The target is the bacterial protein KorC.

Target sequence: MSENNTEVIRGLIEAGTFNGYTLVNGEDWQKPTPQEIELVRALIPMTDIQLANRLDVDERTIRKWKSGQTRMVYTTWCCLCWLAGLGMPLDKIISG

Starting binder sequence: QKEKEIFKEIRRLEKAVIALMAAIIKAKAEGRSIEALINVIKILKSFAEDAKKKLKKKGNEESSRTGEEALEEVIELMNILIKPLEKAQQ

Folding the sequences together gives this model.
């Protein structure tokens, strides 16, 4: 189902445009940049209104992530990754 | 110092496009949707366009012009990829 999206992100990590430490357990997590948020957002097949409703946030919050005005919370990031088909960062441990 | 960072970003964008091409080719061969992949290329194109805009604000330094030209090449590569892929979706 989401093998394409996982392969794309792997390729972006290899290319250096996406930081793999955004996709790991919270103990080692590095916050995504607005660009990384935008890349994951592109993989979610929802409008901004639909996504805002699904996450129970104001639509403006989604746009503020893109501009960097609103800090990305780890649990919200995990939900975005889940919706994008990338799996749950909570389950990823760096040691492997 | 700034010049090194601009060309590093350009190289990262080039590598990202290559990775997207590989993913698109594989998805098409397997009969999978490429819509999300096209959207990612459009996002990468916007990153290149933003970088080019920032270089224009710095004026007409020689290094800025070279960086702008390299960014234009990457943007054109992305446009060349996007056009036929959008047609194939129809």
């Amino acid at each position: 189902m989401s093998e394409n999206n996982t392969e794309v992100i792997r390729g972006l990590i290899e290319a250096g445009t996406f930081n793999g430490y955004t996709l790991v357990n919270g103990e080692d997590w590095q916050k995504p940049t607005p660009q990384e948020i935008e890349l994951v957002r592109a993989l979610i097949p929802m409008t901004d209104i639909q996504l805002a409703n699904r996450l129970d946030v104001d639509e403006r919050t989604i746009r503020k992530w893109k501009s960097g005005q609103t800090r990305m919370v780890y649990t919200t990031w995990c939900c975005l990754c889940w919706l994008a088909g990338l799996g749950m960062p909570l389950d990823k441990i760096i040691s492997g | 110092q700034k010049e090194k960072e601009i060309f590093k970003e350009i190289r990262r964008l080039e590598k990202a496009v290559i990775a997207l091409m590989a993913a698109i080719i594989k998805a098409k061969a397997e009969g999978r949707s490429i819509e999300a992949l096209i959207n990612v290329i459009k996002i990468l194109k916007s990153f290149a366009e933003d970088a080019k805009k920032k270089l224009k604000k710095k004026g007409n330094e020689e290094s800025s012009r070279t960086g702008e030209e390299a960014l234009e090449e990457v943007i054109e590569l992305m446009n060349i990829l996007i056009k036929p892929l959008e047609k194939a979706q129809q």

Every structure and outcome here comes from a computer prediction, not from an experiment.

What does Arg32Val, in a loop of the binder, do to the starting design? Predicted binding is about the same. Arginine packs against and hydrogen-bonds to the target's Asn4, whereas valine only grazes Asn4 and Val8. Other contacts shift too: the binder's Lys26 loses its salt bridge to KorC's Glu7, while its Asn39 gains a hydrogen bond to the backbone of the target's Ala42. Gains and losses may cancel, and the starting design remains the baseline.

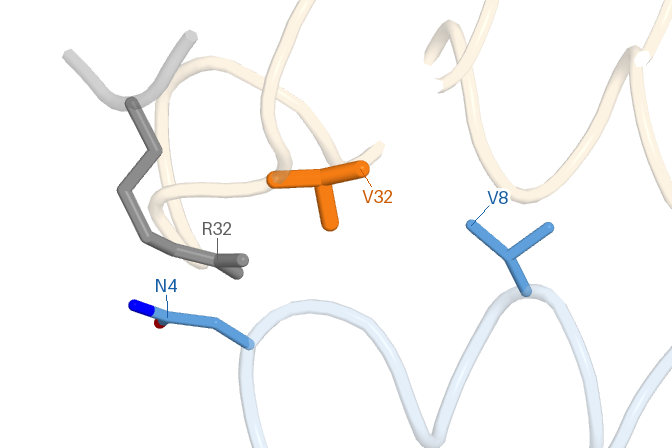
Arg32Val near the target's Asn4 and Val8, with the old binder laid onto the new pose, the old side chain gray, the new one orange and target residues blue. In every panel, a dashed line is a polar contact in that particular model; the text follows the consensus of the predictions, so the two can differ.

How does Ile43Glu + Phe47Leu, in the binder's second helix, compare? It is strongly disfavored by the calculation, which finds no reliable placement for the binder. In the baseline, Ile43 rests on the target's Glu38 and Leu39, and Phe47 on its Gln35 and Leu39. A negative charge beside Glu38 and a smaller side chain over Leu39 could each do harm, but their effects cannot be separated.

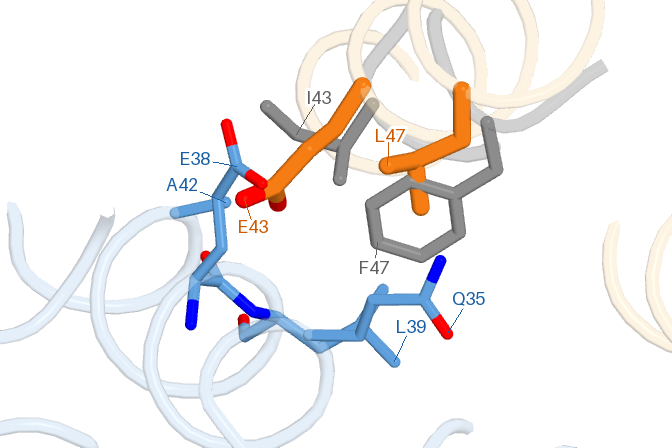
Ile43Glu + Phe47Leu laid onto the earlier design's pose, near the target's Gln35, Glu38, Leu39 and Ala42.

What about Arg32Asn in the loop? The ranking is essentially unchanged, and the baseline stays. The shorter asparagine gives up arginine's grip on the target's Asn4 and finds no lasting partner. Since valine is also tolerated, that hydrogen bond appears dispensable.

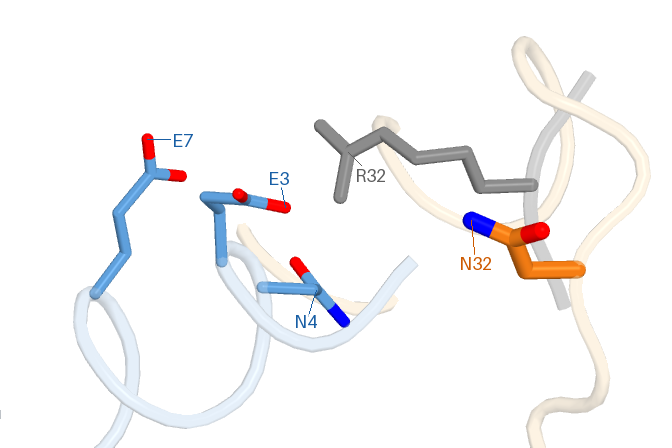
Arg32Asn beside the target's Glu3, Asn4 and Glu7.

Where does Ala19Leu + Ser33Ala, in the first helix and the loop, rank? It ranks lower and is dropped. Alanine 19 lies against the target's Gly11, and leucine keeps that contact while also reaching Glu14. Ser33 only brushes KorC's Asn4, whereas Ala33 hydrogen-bonds to it through the backbone. These added contacts do not explain the decline. Glycine lets a helix approach closely, so leucine may be too bulky, though neither change is tried alone.

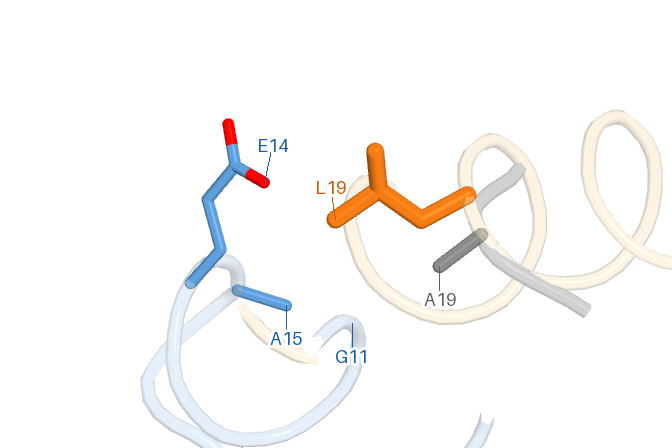
Ala19Leu with the target's Gly11, Glu14 and Ala15.

What follows from Ala36Leu in the second helix? This candidate is predicted to bind more tightly and becomes the baseline. Alanine scarcely reaches the target's Asn5 and Leu43, but leucine packs against Leu43 and Pro45. The longer side chain probably helps by covering this nonpolar patch.

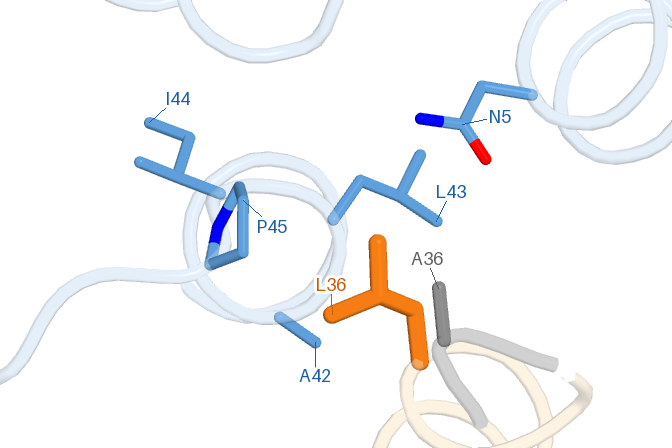
Ala36Leu among the target's Asn5, Ala42, Leu43, Ile44 and Pro45.

How does the new baseline respond to Arg12Asn + Lys26Arg in the first helix? The pair is expected to enhance affinity, and both changes are carried forward. Arg12 rests on the target's Gly16, while Asn12 contacts both Ala15 and Gly16 and hydrogen-bonds to the Gly16 backbone. A short amide is well suited to meeting exposed backbone in a loop. Arg26 preserves lysine's salt bridge to KorC's Glu7 and adds packing against it. Either change, or both, could account for the gain.

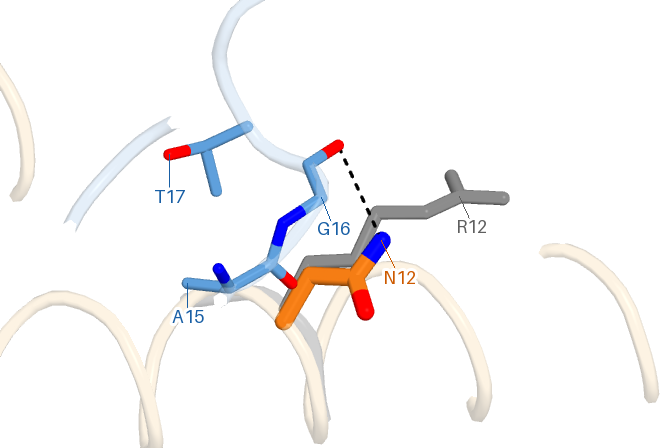
Arg12Asn next to the target's Ala15, Gly16 and Thr17.

What is the effect of Asn39Ser + Phe47Ile in the second helix? The candidate is expected to be a much weaker binder and is set aside. Serine, like asparagine, hardly touches the target's Ala42. Phe47, however, spans KorC's Gln35, Glu38 and Leu39, and isoleucine retains only Gln35. The binder's Leu44 also loses hold of Leu39. Removing the broad ring is the likelier cause, although the serine may contribute.

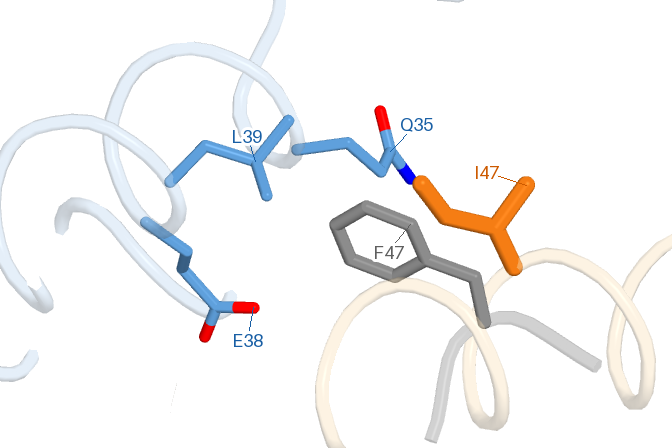
Phe47Ile with the target's Gln35, Glu38 and Leu39.

How does Ala16Phe, in the first helix, fare? It ranks far lower, with no dependable bound arrangement, and is not kept. Alanine sits in light contact with the target's Leu12, Ala15 and Thr17. Such light contact need not mean spare room: a phenyl ring here probably crowds the target and keeps the helix from settling.

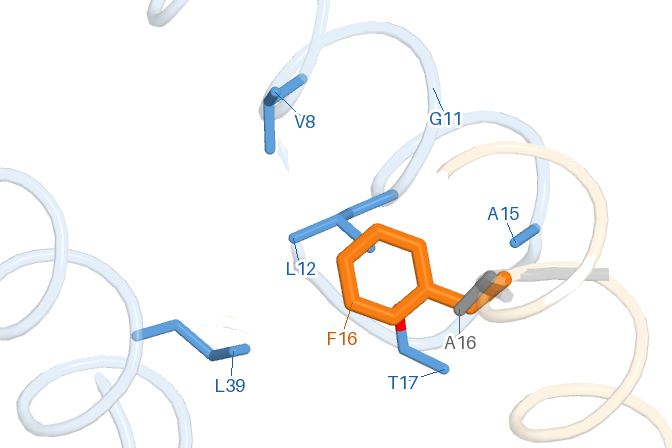
Ala16Phe laid onto the earlier design's pose, among the target's Val8, Gly11, Leu12, Ala15, Thr17 and Leu39.

What happens with Leu36Ile + Phe47Tyr in the second helix? Binding is predicted to be much weaker, so the baseline holds. Isoleucine, which branches closer to the backbone, keeps the target's Leu43 but misses Pro45. Tyrosine still packs on KorC's Gln35 and Leu39 and hydrogen-bonds to the Gln35 backbone, but no longer packs on Glu38. The binder's Val40 and Leu44 also lose their contacts with the target's Leu43 and Leu39, respectively. Packing seems to loosen along the helix, and either change may be responsible.

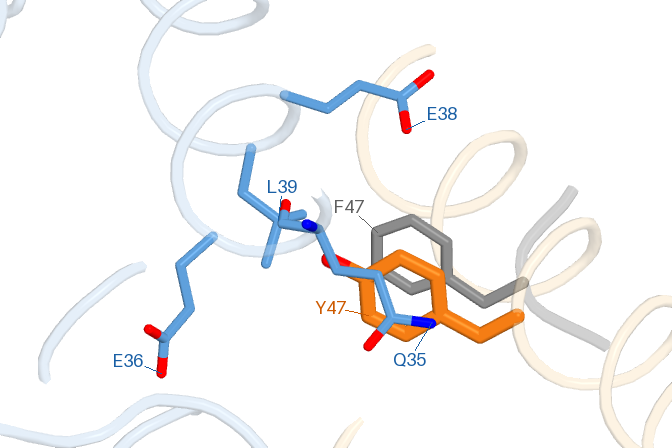
Phe47Tyr beside the target's Gln35, Glu36, Glu38 and Leu39.

And Leu37Phe + Phe47Tyr, in the same helix? This pairing is expected to reduce affinity sharply and is discarded. Phe37 retains leucine's contact with the target's Val8 and adds Asn4. Tyr47 hydrogen-bonds to KorC's Glu38 and the Gln35 backbone, but comes off Leu39. Tyrosine appears in both of these low-ranking candidates, suggesting that its polar bonds are a poor trade for phenylalanine's fit, though it is never tested by itself.

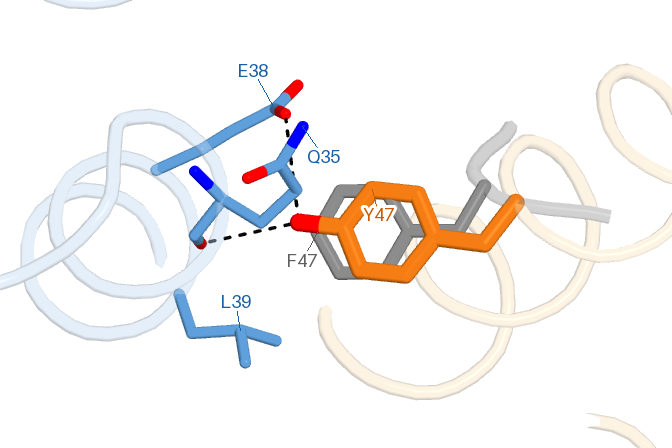
Phe47Tyr with the target's Gln35, Glu38 and Leu39.

What does the calculation make of Ile41Thr + Ile43Val in the second helix? It favors the pair, which joins the baseline. Position 41 has no steady contact with KorC before or after. Val43 packs on the target's Glu38 and Leu39 as isoleucine does, and the binder's Asn39 now rests against the target's Ala42. The smaller valine may let the helix sit closer, but an indirect effect of threonine cannot be excluded.

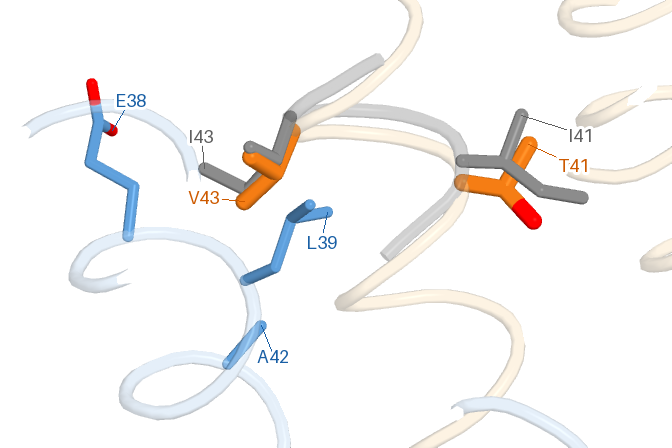
Ile41Thr + Ile43Val, shown with the target's Glu38, Leu39 and Ala42.

How does Ile18Leu + Lys42Arg, with a change in each of these helices, compare? It ranks about level, and neither change is adopted. Neither position engages the target with its old or new side chain. Both changes also conserve chemistry, nonpolar at 18 and positive at 42, so little effect is unsurprising.

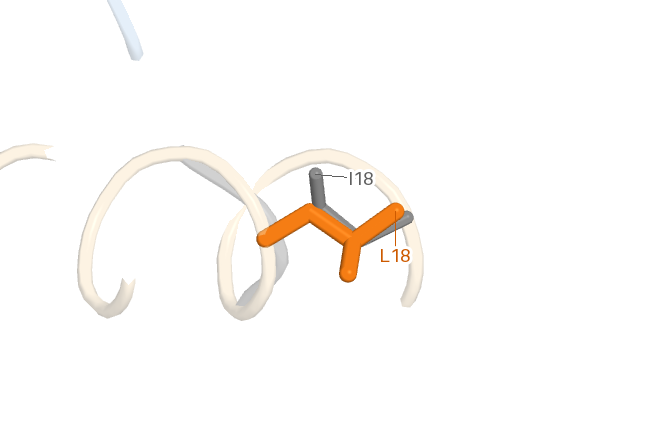
Ile18Leu, with no target residue close enough to be drawn.

What comes of Ala23Leu in the first helix? Expected affinity hardly moves, and the baseline keeps alanine. Leucine turns a glancing contact with the target's Glu7 and Val8 into real packing. Meanwhile, the binder's Ala19 stops packing on KorC's Gly11, and its Arg26 stops packing on Glu7. The extra bulk seems to gain contact at its neighbors' expense.

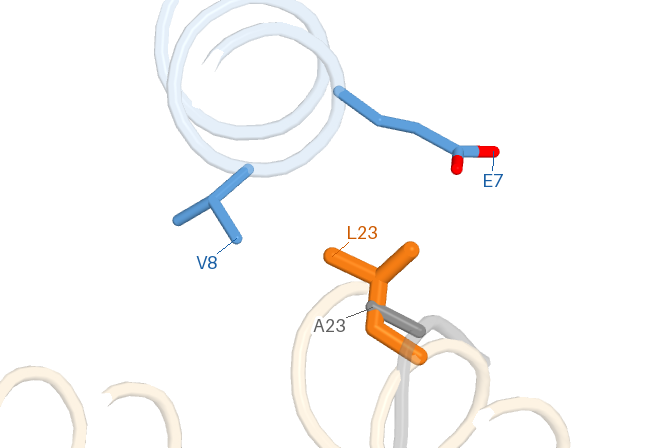
Ala23Leu with the target's Glu7 and Val8.

Where does Leu36His, in the second helix, leave the design? It is predicted to bind far more weakly and is not retained. Histidine keeps the target's Leu43 and hydrogen-bonds to its Asn5, but loses Pro45. Neither that bond nor new packing between the binder's Val40 and KorC's Ala42 makes up the difference. A polar ring probably suits this nonpolar patch poorly.

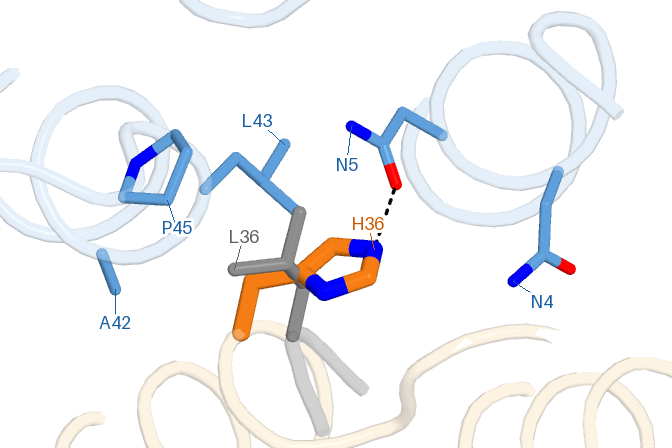
Leu36His among the target's Asn4, Asn5, Ala42, Leu43 and Pro45.

What does Lys42Arg in the second helix do alone? The prediction is much the same, so lysine stays. Neither side chain makes a sustained contact with KorC, consistent with the neutral result when this change accompanies Ile18Leu.

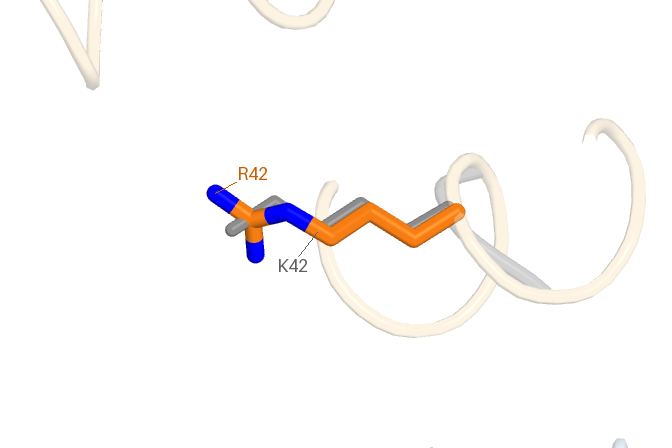
Lys42Arg, with no target residue near enough to be drawn.

How is Arg26Gln + Leu36Phe, in the first and second helices, expected to perform? It is predicted to be a weaker binder, and the baseline stands. Uncharged glutamine loses both the salt bridge and the packing with the target's Glu7, and the binder's Ala19 slips off KorC's Gly11. Phe36 still contacts the target's Leu43 and Pro45, as leucine does. The lost charge pair is a plausible cause, but the Arg32Val candidate loses that bridge with no net cost, and the larger ring may also matter.

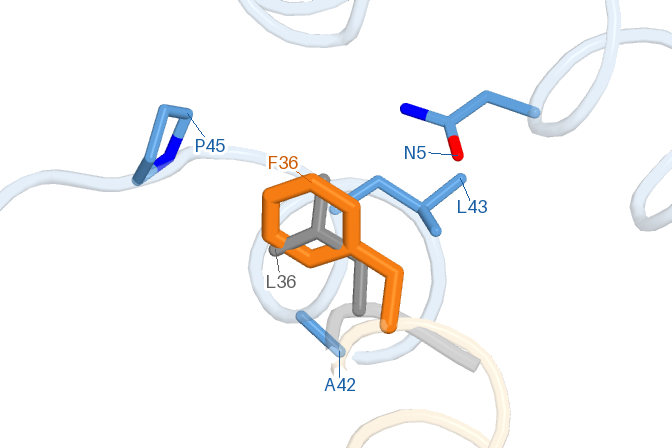
Leu36Phe with the target's Asn5, Ala42, Leu43 and Pro45.

The best design overall carries Arg12Asn + Lys26Arg + Ala36Leu + Ile41Thr + Ile43Val. It ranks far above the start, and its interface is predicted with confidence.

Final binder sequence: QKEKEIFKEIRNLEKAVIALMAAIIRAKAEGRSIELLINVTKVLKSFAEDAKKKLKKKGNEESSRTGEEALEEVIELMNILIKPLEKAQQ

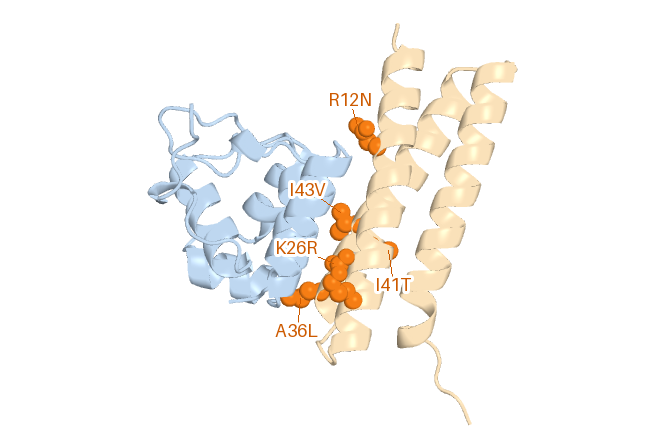
The final complex, with the target pale blue, the binder pale orange and side chains that differ from the start as orange spheres.

For KorC, the predictions favor well-fitted nonpolar side chains along the binder's second helix. Leucine at 36, covering the target's Leu43 and Pro45, is the best-supported choice because it helps on its own. Phenylalanine at 47 spans the target's Gln35, Glu38 and Leu39, and every candidate that replaces it ranks far lower, though always alongside another change. Between them, the binder's Leu37 meets KorC's Val8, its Val40 meets Leu43, and its Val43 and Leu44 meet Leu39.

On the first helix, the predictions favor small residues at 16 and probably 19, where the target comes close. Polar contacts flank them, favored as a pair: asparagine at 12 for the backbone of the target's Gly16, and arginine at 26 for its Glu7. Binder positions 18, 23, 32 and 42 tolerate the changes tried. The calculations argue against a bulky ring at 16, histidine at 36 and possibly a negative charge at 43, and more generally against giving up nonpolar packing for a new hydrogen bond.